Target: resolvase HTH domain-containing protein from Vagococcus (the sequence may be one domain of it): MKIGFIRGLTVNAEMANSCDKIIFADDTKGVSQAITAFIDEYAEEELFFQSLVELRLQISQMLPILEKANERCVTIRFIDKGHLPQLTDREYMRVLLGFSRQEKKIRSICTKESLARVRLEGTVIGRPAISTTTINEIRSLSHQHGKSIREVSAICGVSIGTVHKYAKK
Starting binder, a 70-residue minibinder: MSLSEIFTQIRDLIFDLADMINNGDKDKEKINDLKEAAEELKADYEASGEEDEDYEELFEIFFSLFKKLQ

Structure prediction before any mutation:
């Protein structure tokens, strides 16, 4: 069976068309426990979530859920994968798990260094916003100093793709 | 290169490539530059001596996305 889990009160058309059954969160003990119980109860079925945004979970709250799914050998299917719609369901879950683990490690370091507040405000797994200062540096190094894309990437500490994006503007 | 820097860059490369696929951007020079950056980053990861399945999977996912642009 295709079983959907919803934290909210309403089912959108995509979820309704994708699933045979919808479970609404009983989050009296917290939504993370409700999701973990859902995975445990329906581990042999095809499990669907609408999106990370619909679940309204911070990255730290997603890690136990993703680890439970991985432990049970369950691939959670997200209907809306946000910025990564080309990933298979397995690839998307593996990305989320890897990102969640690394963000947890970074948060631990930043908490000791008094920077954790900025990182912990991220409630959706995604790409951090690039500062306007860094954008201006990319443009200056590329246009005014004639640096290569690889040189700009190294100097600014950003990916080659980020340099491509901003150097051509 | 530290592992946290490698993580940040492979994450950004995955999003950059996904954005190209999403926008139908077929710029071959840009695609090749992303591929080469990922290959160099993977070499840096392997030189670190770390064996972390999360990193290996992130590289695997990047190259899987790359094949989808072919």
């Amino acid at each position: 069976m295709k079983i959907g889990f919803i934290r909210g009160l309403t089912v959108n058309a995509e979820m309704a068309n994708s699933c045979d059954k919808i479970i609404f969160a009983d989050d009296t003990k917290g939504v993370s426990q409700a999701i973990t119980a859902f995975i445990d109860e329906y581990a042999e079925e095809e499990l669907f979530f609408q999106s990370l945004v619909e679940l309204r979970l911070q990255i730290s709250q997603m890690l136990p859920i993703l680890e439970k799914a991985n432990e049970r050998c369950v691939t959670i299917r997200f209907i809306d994968k946000g910025h990564l719609p080309q990933l298979t369901d397995r690839e998307y879950m593996r990305v989320l798990l890897g990102f969640s683990r690394q963000e947890k490690k970074i948060r631990s370091i930043c908490t000791k260094e008094s920077l954790a507040r900025v990182r912990l405000e991220g409630t959706v797994i995604g790409r951090p916003a690039i500062s306007t200062t860094t954008i201006n540096e990319i443009r200056s190094l590329s246009h005014q100093h004639g640096k290569s894309i690889r040189e700009v990437s190294a100097i600014c500490g950003v990916s080659i793709g980020t340099v491509h994006k901003y150097a051509k503007k | 290169m530290s592992l946290s820097e490698i993580f940040t860059q492979i994450r950004d490369l995955i999003f950059d490539l996904a954005d190209m696929i999403n926008n139908g951007d077929k710029d071959k020079e840009k695609i090749n530059d992303l591929k080469e950056a990922a290959e160099e980053l993977k070499a840096d990861y392997e030189a670190s001596g770390e064996e972390d399945e999360d990193y290996e999977e992130l590289f695997e996912i990047f190259f899987s996305l790359f094949k989808k642009l072919q």

Every structure and every effect described here is computed, inferred from how a structure prediction model rates the interface, and none has been measured.

### S64R

Residue 64 sits on the binder's helix 3, toward the C-terminal end. The starting design has no confidently predicted placement on the target, so what Ser64 touches cannot be said. The substitution replaces a small polar side chain with a long, positively charged one.

S64R is predicted to improve binding, and it becomes the best design so far. Arg64 now forms a salt bridge with the target's Glu91, rests against that same residue, and hydrogen-bonds through its side chain to the backbone of the target's Gln86. The likely reason is charge: a positive side chain suits an acidic neighbor, and serine has no charge to offer.

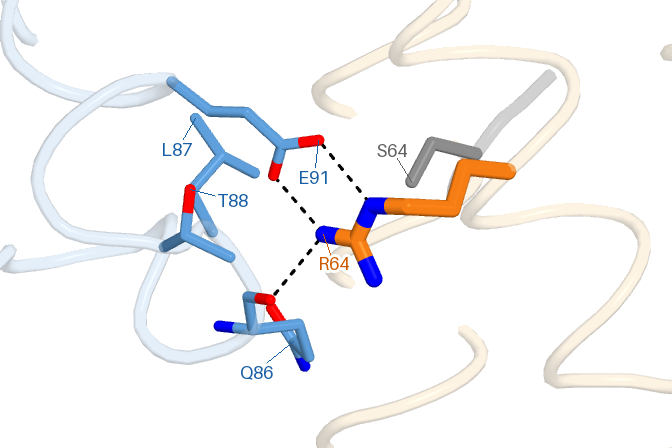
S64R, with the old side chain in gray, the new one in orange and the target's residues, including Gln86 and Glu91, in blue. These views use one predicted model apiece and draw its polar contacts as dashes; the discussion ignores those that don't recur across predictions.

### I61F

Ile61 is also on helix 3, one turn before Arg64. In the best design so far it packs against the target's Leu87 and Glu91. The substitution trades a branched aliphatic side chain for a larger, flat aromatic one.

I61F is predicted to be strongly damaging, so Ile61 stays. The variant has no confidently predicted placement, which leaves no new contacts to compare. Phenylalanine's extra bulk may be too much for this spot, though without a reliable pose that remains a guess.

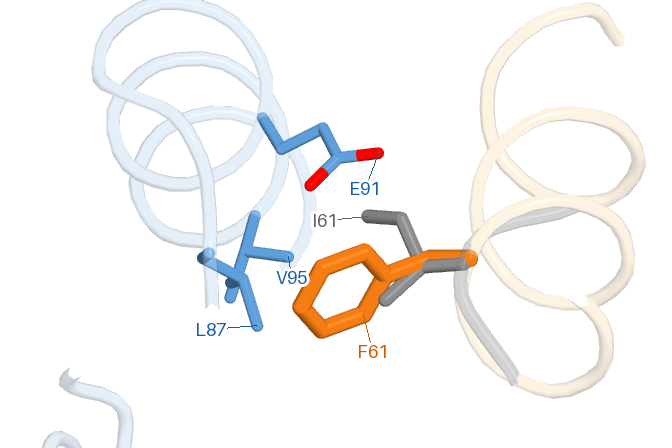
I61F, laid onto the earlier design's pose, near the target's Leu87, Glu91 and Val95.

### F15Y + A37L

This variant carries two substitutions. Phe15, in the middle of helix 1, packs on the target's His83, Leu84 and Phe99. Ala37, on helix 2, touches the target's Ile160. The first substitution adds a hydroxyl to an aromatic ring, and the second enlarges a small nonpolar side chain.

Together they are predicted to be tolerated, ranking about level with the best design so far, which is kept unchanged. Tyr15 holds all three earlier contacts and adds the target's Arg127, while Leu37 still meets Ile160. Elsewhere, the binder's Leu58 gains contact with the target's Val95. These additions bring no clear predicted gain, and because the two changes come together, their separate effects are unknown.

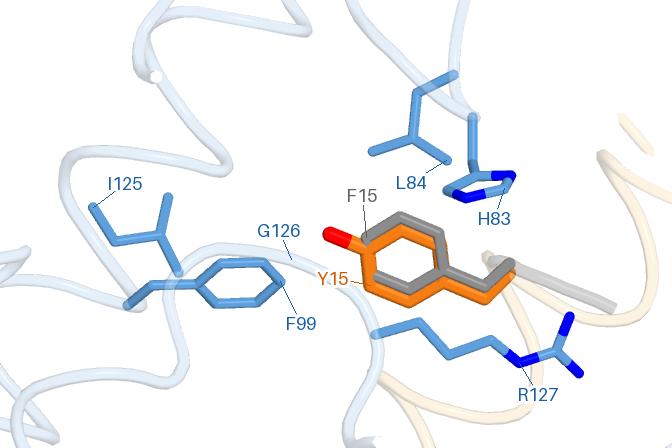
F15Y, one of the variant's two substitutions, near the target's His83, Leu84, Phe99 and Arg127.

### T8Y

Thr8 lies near the start of helix 1 and makes no steady contact with the target. The substitution puts a large aromatic side chain with a hydroxyl in place of a small polar one.

T8Y is predicted to strengthen binding and is carried forward as the best design so far. Tyr8 packs against the target's Gln102 and Ile106. Its size probably explains the gain, since the larger side chain reaches a surface that threonine leaves untouched.

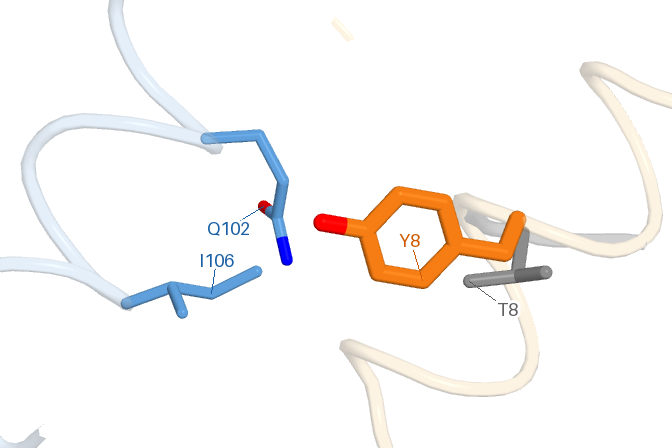
T8Y, near the target's Gln102 and Ile106.

### R64A

This variant returns to position 64, where Arg64 has its salt bridge and packing with the target's Glu91 and its hydrogen bond to the backbone of Gln86. Alanine removes both the charge and the length.

The variant ranks lower, and Arg64 is retained. Ala64 has only a marginal contact with Glu91. Other parts of the interface shift too: Ser4 and Phe7 pick up the target's Ile106, and Asp52 hydrogen-bonds to Gln102, but Phe7 loses Gly98, Tyr8 loses Gln102 and Phe15 loses Ile125. The lost charge pairing with Glu91 is the simplest explanation, and it agrees with the predicted gain from S64R.

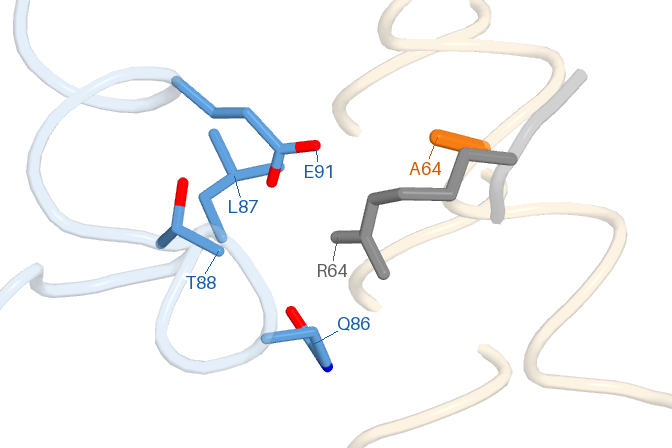
R64A, near the target's Gln86, Leu87 and Glu91.

### E36Q

Glu36 is on helix 2, where it makes only slight contact with the target's Arg150. The substitution keeps nearly the same size and shape but removes the negative charge.

E36Q is predicted to be tolerated, with no meaningful change in rank, and the best design so far keeps Glu36. Gln36 packs on Arg150 and hydrogen-bonds to it, yet this fuller contact brings no predicted benefit. One possible reading is that the new hydrogen bond merely offsets the loss of a charge that suits arginine.

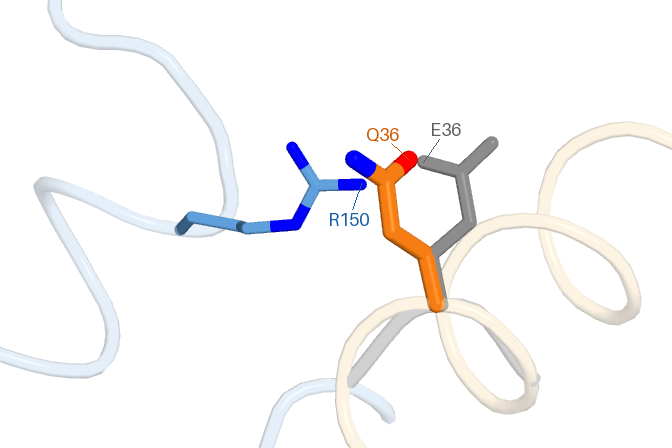
E36Q, near the target's Arg150.

### F7Y

Phe7, near the start of helix 1, packs on the target's Gly98, Phe99 and Gln102. Tyrosine keeps the aromatic ring and adds a hydroxyl.

The substitution is predicted to impair binding, so Phe7 remains. Tyr7 still packs on Phe99 and Gln102, and its side chain gains hydrogen bonds to the backbone of Gly98 and Phe99. The contact list therefore does not explain the drop. A cost for placing a polar group in a largely nonpolar contact is possible.

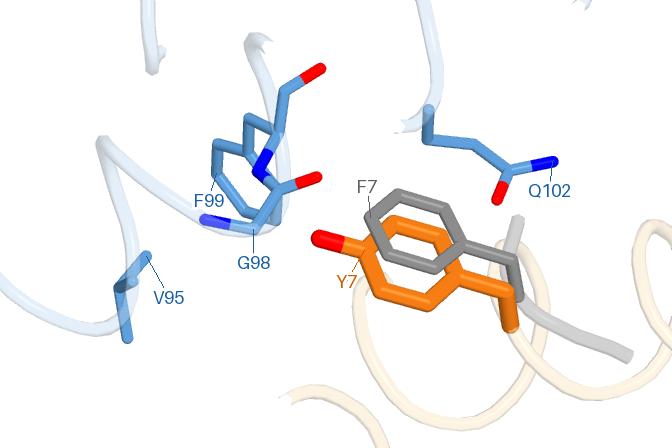
F7Y, near the target's Gly98, Phe99 and Gln102.

### A18N + E57D

Two substitutions arrive together here. Ala18, on helix 1, makes a hydrogen bond from its backbone to the target's Gln86. Glu57, on helix 3, packs against the target's Arg94. The first change adds a polar amide, and the second shortens an acidic side chain while keeping its charge.

The pair is predicted to be advantageous, and both substitutions enter the best design so far. Asn18 packs on the target's Leu84 and Gln86, and its side chain hydrogen-bonds to the Gln86 backbone. Asp57 still packs on Arg94 and now forms a salt bridge with it. Asp12, through its backbone, and Phe15 both gain contact with Arg127, and Leu65 gains Gln86. Added polar and charged pairing plausibly helps, but nothing here separates the contribution of one substitution from the other.

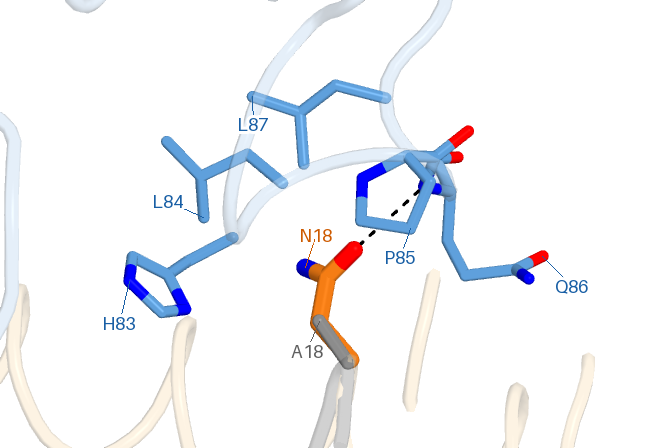
A18N, one of the variant's two substitutions, near the target's Leu84, Pro85 and Gln86.

### I21L

Ile21 is toward the end of helix 1, where it packs on the target's Gln86. Leucine has the same size and greasy character, with its branch placed differently.

I21L is predicted to improve binding, and Leu21 joins the best design so far. The recorded contact is the same as before, packing on Gln86, so the contacts do not show why it ranks higher. A better fit of the leucine shape is possible but unproven.

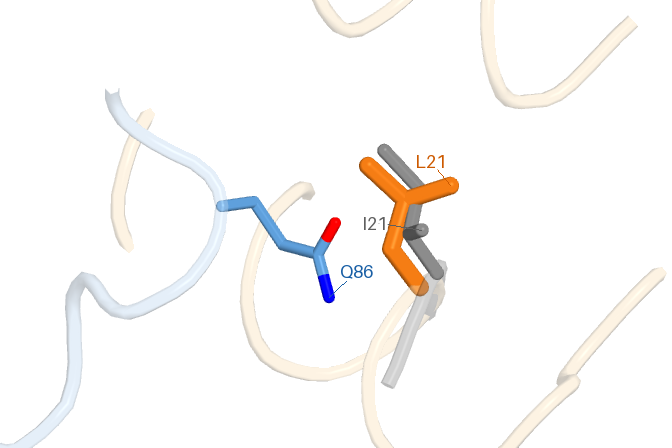
I21L, near the target's Gln86.

### L21F

The same position is changed again, from Leu21, which packs on the target's Gln86, to a bulkier aromatic residue.

L21F is predicted to weaken binding, and Leu21 stays. Phe21 still packs on Gln86, but the neighboring Asn22 loses its hydrogen bond to that residue, while Asp33 gains contact with the target's His164. The larger ring may crowd this small contact area.

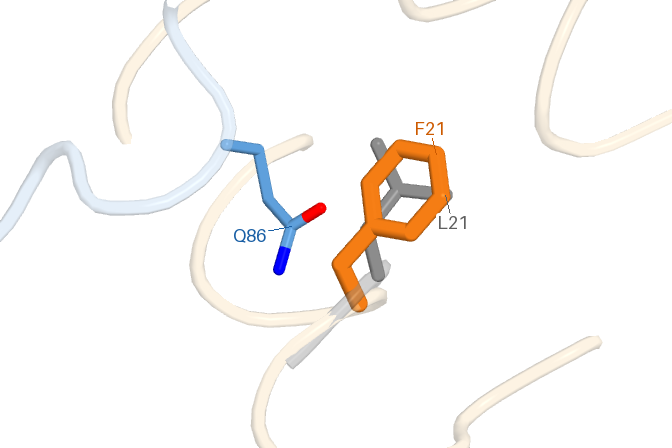
L21F, near the target's Gln86.

### F7L

At position 7, Phe7 again packs on the target's Gly98, Phe99 and Gln102. Leucine stays nonpolar but gives up the aromatic ring.

This variant ranks lower than the best design so far, which keeps Phe7. Leu7 holds Phe99 and Gln102 but loses Gly98. Nearby, Asp52, Asp54 and Tyr55 gain contacts with Gln102, whereas Ser4 and Tyr8 lose theirs, and Ile61 no longer reaches Leu87. Leucine's smaller surface probably costs some packing. With F7Y also predicted to be damaging, the position appears to favor a ring without a hydroxyl.

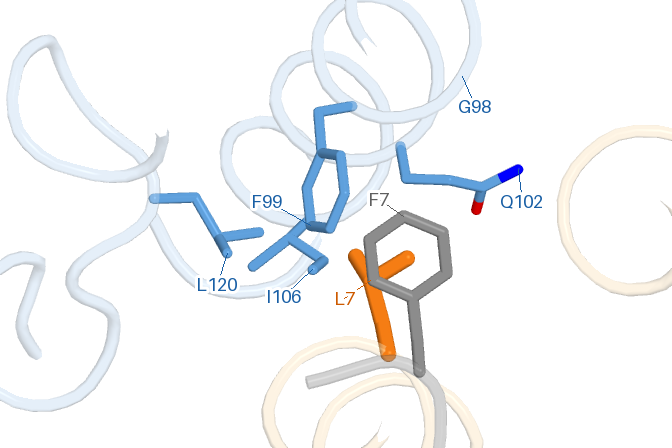
F7L, near the target's Gly98, Phe99, Gln102 and Ile106.

### I14T

Ile14, midway along helix 1, has only slight contact with the target's Leu84 and Leu87. Threonine is similarly branched, but it is smaller and carries a hydroxyl.

The substitution is predicted to be severely damaging, and Ile14 is kept. Thr14 retains a faint contact with Leu84 alone. Ser4 loses its hydrogen bond to Gln102 and Asp12 loses its contact with Ser159, while Phe15 gains Phe99. Less nonpolar surface beside two leucines is a likely factor, although such slight contacts hardly account for so large a drop.

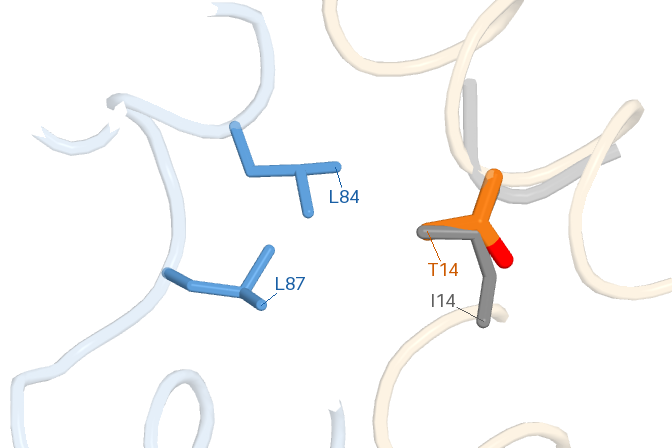
I14T, near the target's Leu84 and Leu87.

### R64Y

Arg64 still pairs with the target's Glu91 and hydrogen-bonds to the backbone of Gln86. Here it gives way to tyrosine, which is large and can hydrogen-bond but has no positive charge.

R64Y ranks far lower, leaving Arg64 in place. The variant has no confidently predicted pose, so its contacts cannot be read. Taken with S64R and R64A, the result suggests that positive charge matters here and that bulk alone does not replace it.

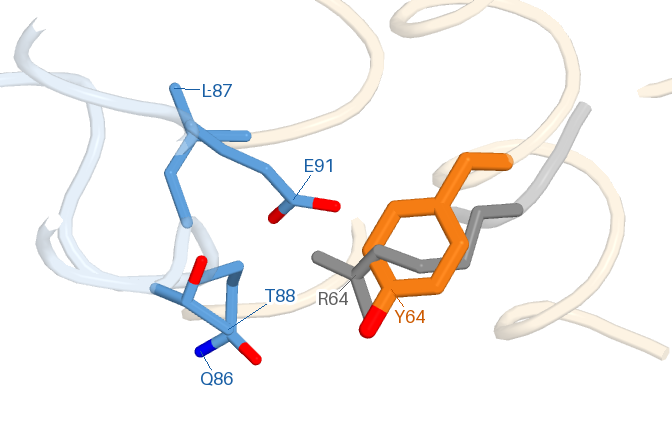
R64Y, near the target's Gln86, Leu87 and Glu91.

### L21Q

Leu21 packs on the target's Gln86. Glutamine is of comparable length, but its end is a polar amide.

L21Q is predicted to be highly damaging, and the best design so far is unchanged. Gln21 still packs on Gln86, with no hydrogen bond recorded between them. The likely problem is polarity, as a nonpolar side chain is lost and no new polar partner appears.

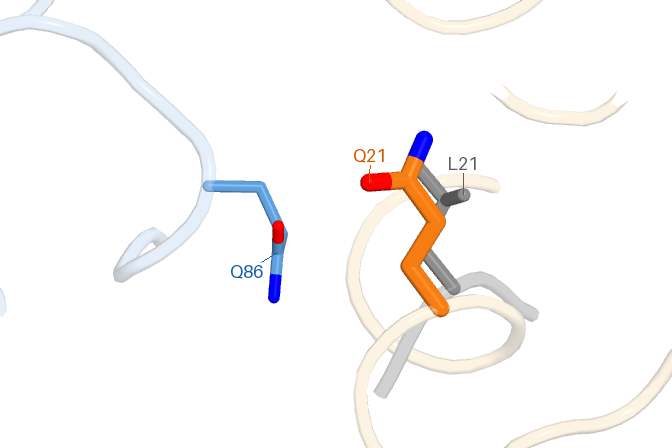
L21Q, near the target's Gln86.

### R11H

Arg11, on the first half of helix 1, packs against the target's Phe99. Histidine is shorter and usually carries little positive charge.

The variant is predicted to impair binding badly, so Arg11 remains. His11 still touches Phe99. Around it, Tyr8 gains Phe99, and Glu53 and Asp54 gain contacts with the target's Arg94, but Asp19 loses its salt bridge with Arg127. Reduced length and charge may both contribute, though the direct contact looks much the same.

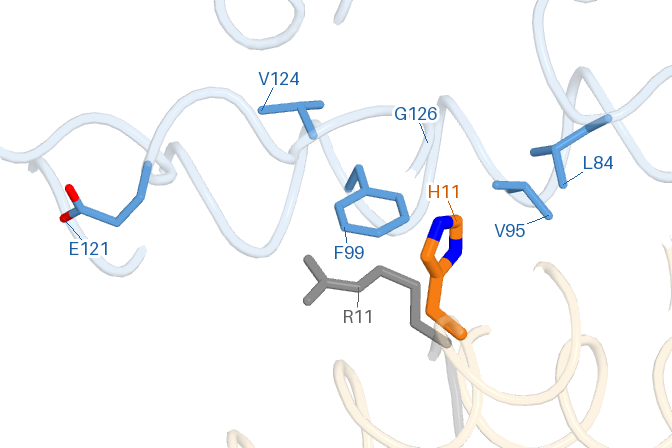
R11H, near the target's Phe99, Glu121 and Gly126.

### D54E

Asp54, at the start of helix 3, packs on the target's Gly98 and forms a salt bridge with Arg101. Glutamate has the same charge on a slightly longer side chain.

D54E is predicted to be very damaging, and Asp54 is retained. Glu54 keeps both earlier interactions and also packs on Arg101. Elsewhere, Tyr8 gains Ile106, Leu13 loses Ile160, and Asp52 loses its salt bridge with the target's Lys105. Since the charge is unchanged, the extra length is the likelier culprit, but the contacts at position 54 itself do not show the harm.

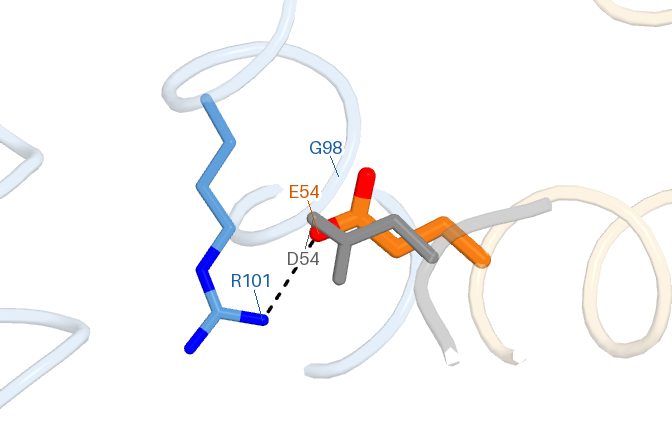
D54E, near the target's Gly98 and Arg101.

### Y8I

Tyr8 packs on the target's Gln102. Isoleucine is nonpolar and smaller, with neither ring nor hydroxyl.

Y8I ranks lower, and Tyr8 stays. Ile8 has no steady contact with the target, and Ser4 loses its hydrogen bond to Gln102, while Phe15 gains Phe99. As with Thr8 earlier, a smaller side chain seems unable to make the contact that tyrosine does.

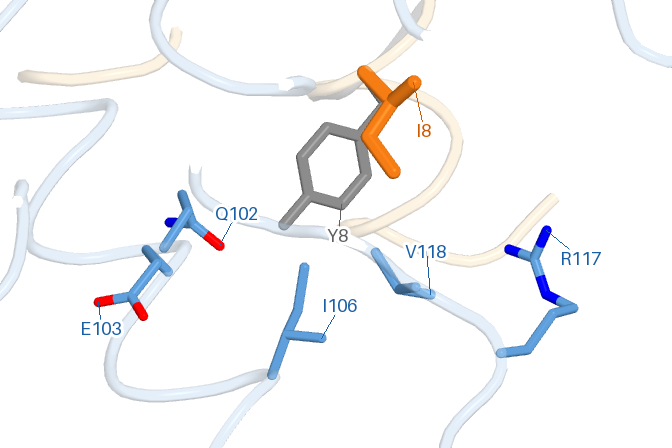
Y8I, near the target's Gln102, Glu103 and Ile106.

### L58F

Leu58, on helix 3, only grazes the target's Val95 and Phe99. The substitution introduces a larger aromatic side chain.

L58F is predicted to strengthen binding and becomes the best design so far. Phe58 packs on the target's Gly98, Phe99 and Gln102. The N-terminal end of helix 1 adjusts: Ser4 and Phe7 gain Ile106, and Phe7 also gains Glu103, while contacts from Ser4 and Tyr8 to Gln102 and from Phe7 to Gly98 are lost. The added aromatic surface probably outweighs those losses.

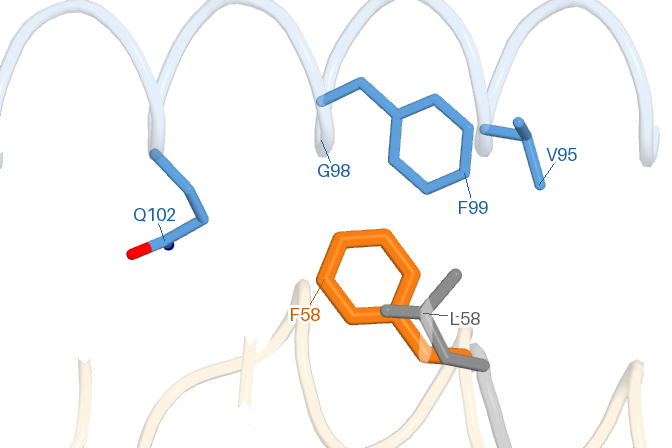
L58F, near the target's Val95, Gly98, Phe99 and Gln102.

### K30Q

Lys30, on helix 2, packs on the target's His164. Glutamine is somewhat shorter and uncharged.

K30Q is predicted to be tolerated, ranking about the same, and Lys30 is kept. Gln30 packs on His164 just as lysine does, which suggests that the positive charge contributes little here.

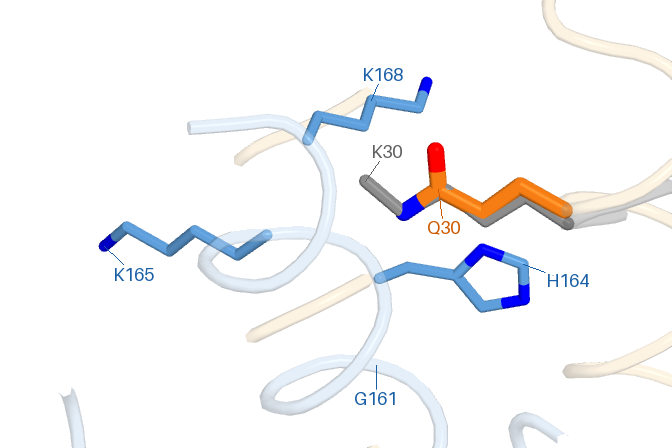
K30Q, near the target's Gly161, His164 and Lys165.

### The best design overall

The L58F variant finishes as the best design. It combines S64R, T8Y, A18N, E57D, I21L and L58F, ranks far above the starting design, and has a confidently predicted interface.

Final binder: MSLSEIFYQIRDLIFDLNDMLNNGDKDKEKINDLKEAAEELKADYEASGEEDEDYEDFFEIFFRLFKKLQ

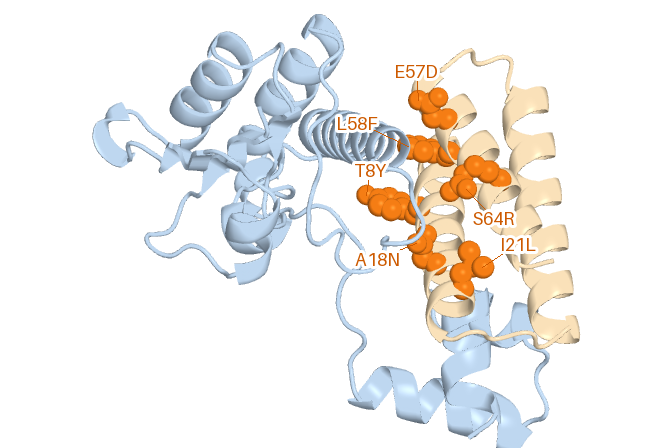
The whole final complex, with the target in pale blue, the binder in pale orange and the side chains that differ from the start as orange spheres.

### What this target wants from a binder

The predictions favor an aromatic cluster around the target's Phe99. Position 7 does best with phenylalanine, as both tyrosine and leucine rank lower. Position 58 gains from phenylalanine over leucine, and position 8 favors tyrosine over threonine or isoleucine. More bulk is not always welcome, however: phenylalanine is predicted to be damaging at positions 61 and 21.

Charge should match the target's surface. Position 64 favors arginine opposite Glu91, with serine, alanine and tyrosine all ranking lower. Arg11 is best left alone, at least in preference to histidine. Acidic residues suit the target's arginines, with aspartate at position 54 strongly preferred over glutamate. Aspartate at 57 and asparagine at 18 are promising, but they were only tested together.

Position 21 favors leucine over isoleucine, phenylalanine and especially glutamine, and position 14 favors isoleucine over threonine. Positions 30 and 36 tolerate glutamine, so they offer room for change but little sign of gain. The main things to avoid are polar replacements at nonpolar contacts, loss of the positive charge at 64, and the assumption that an extra contact always means stronger predicted binding.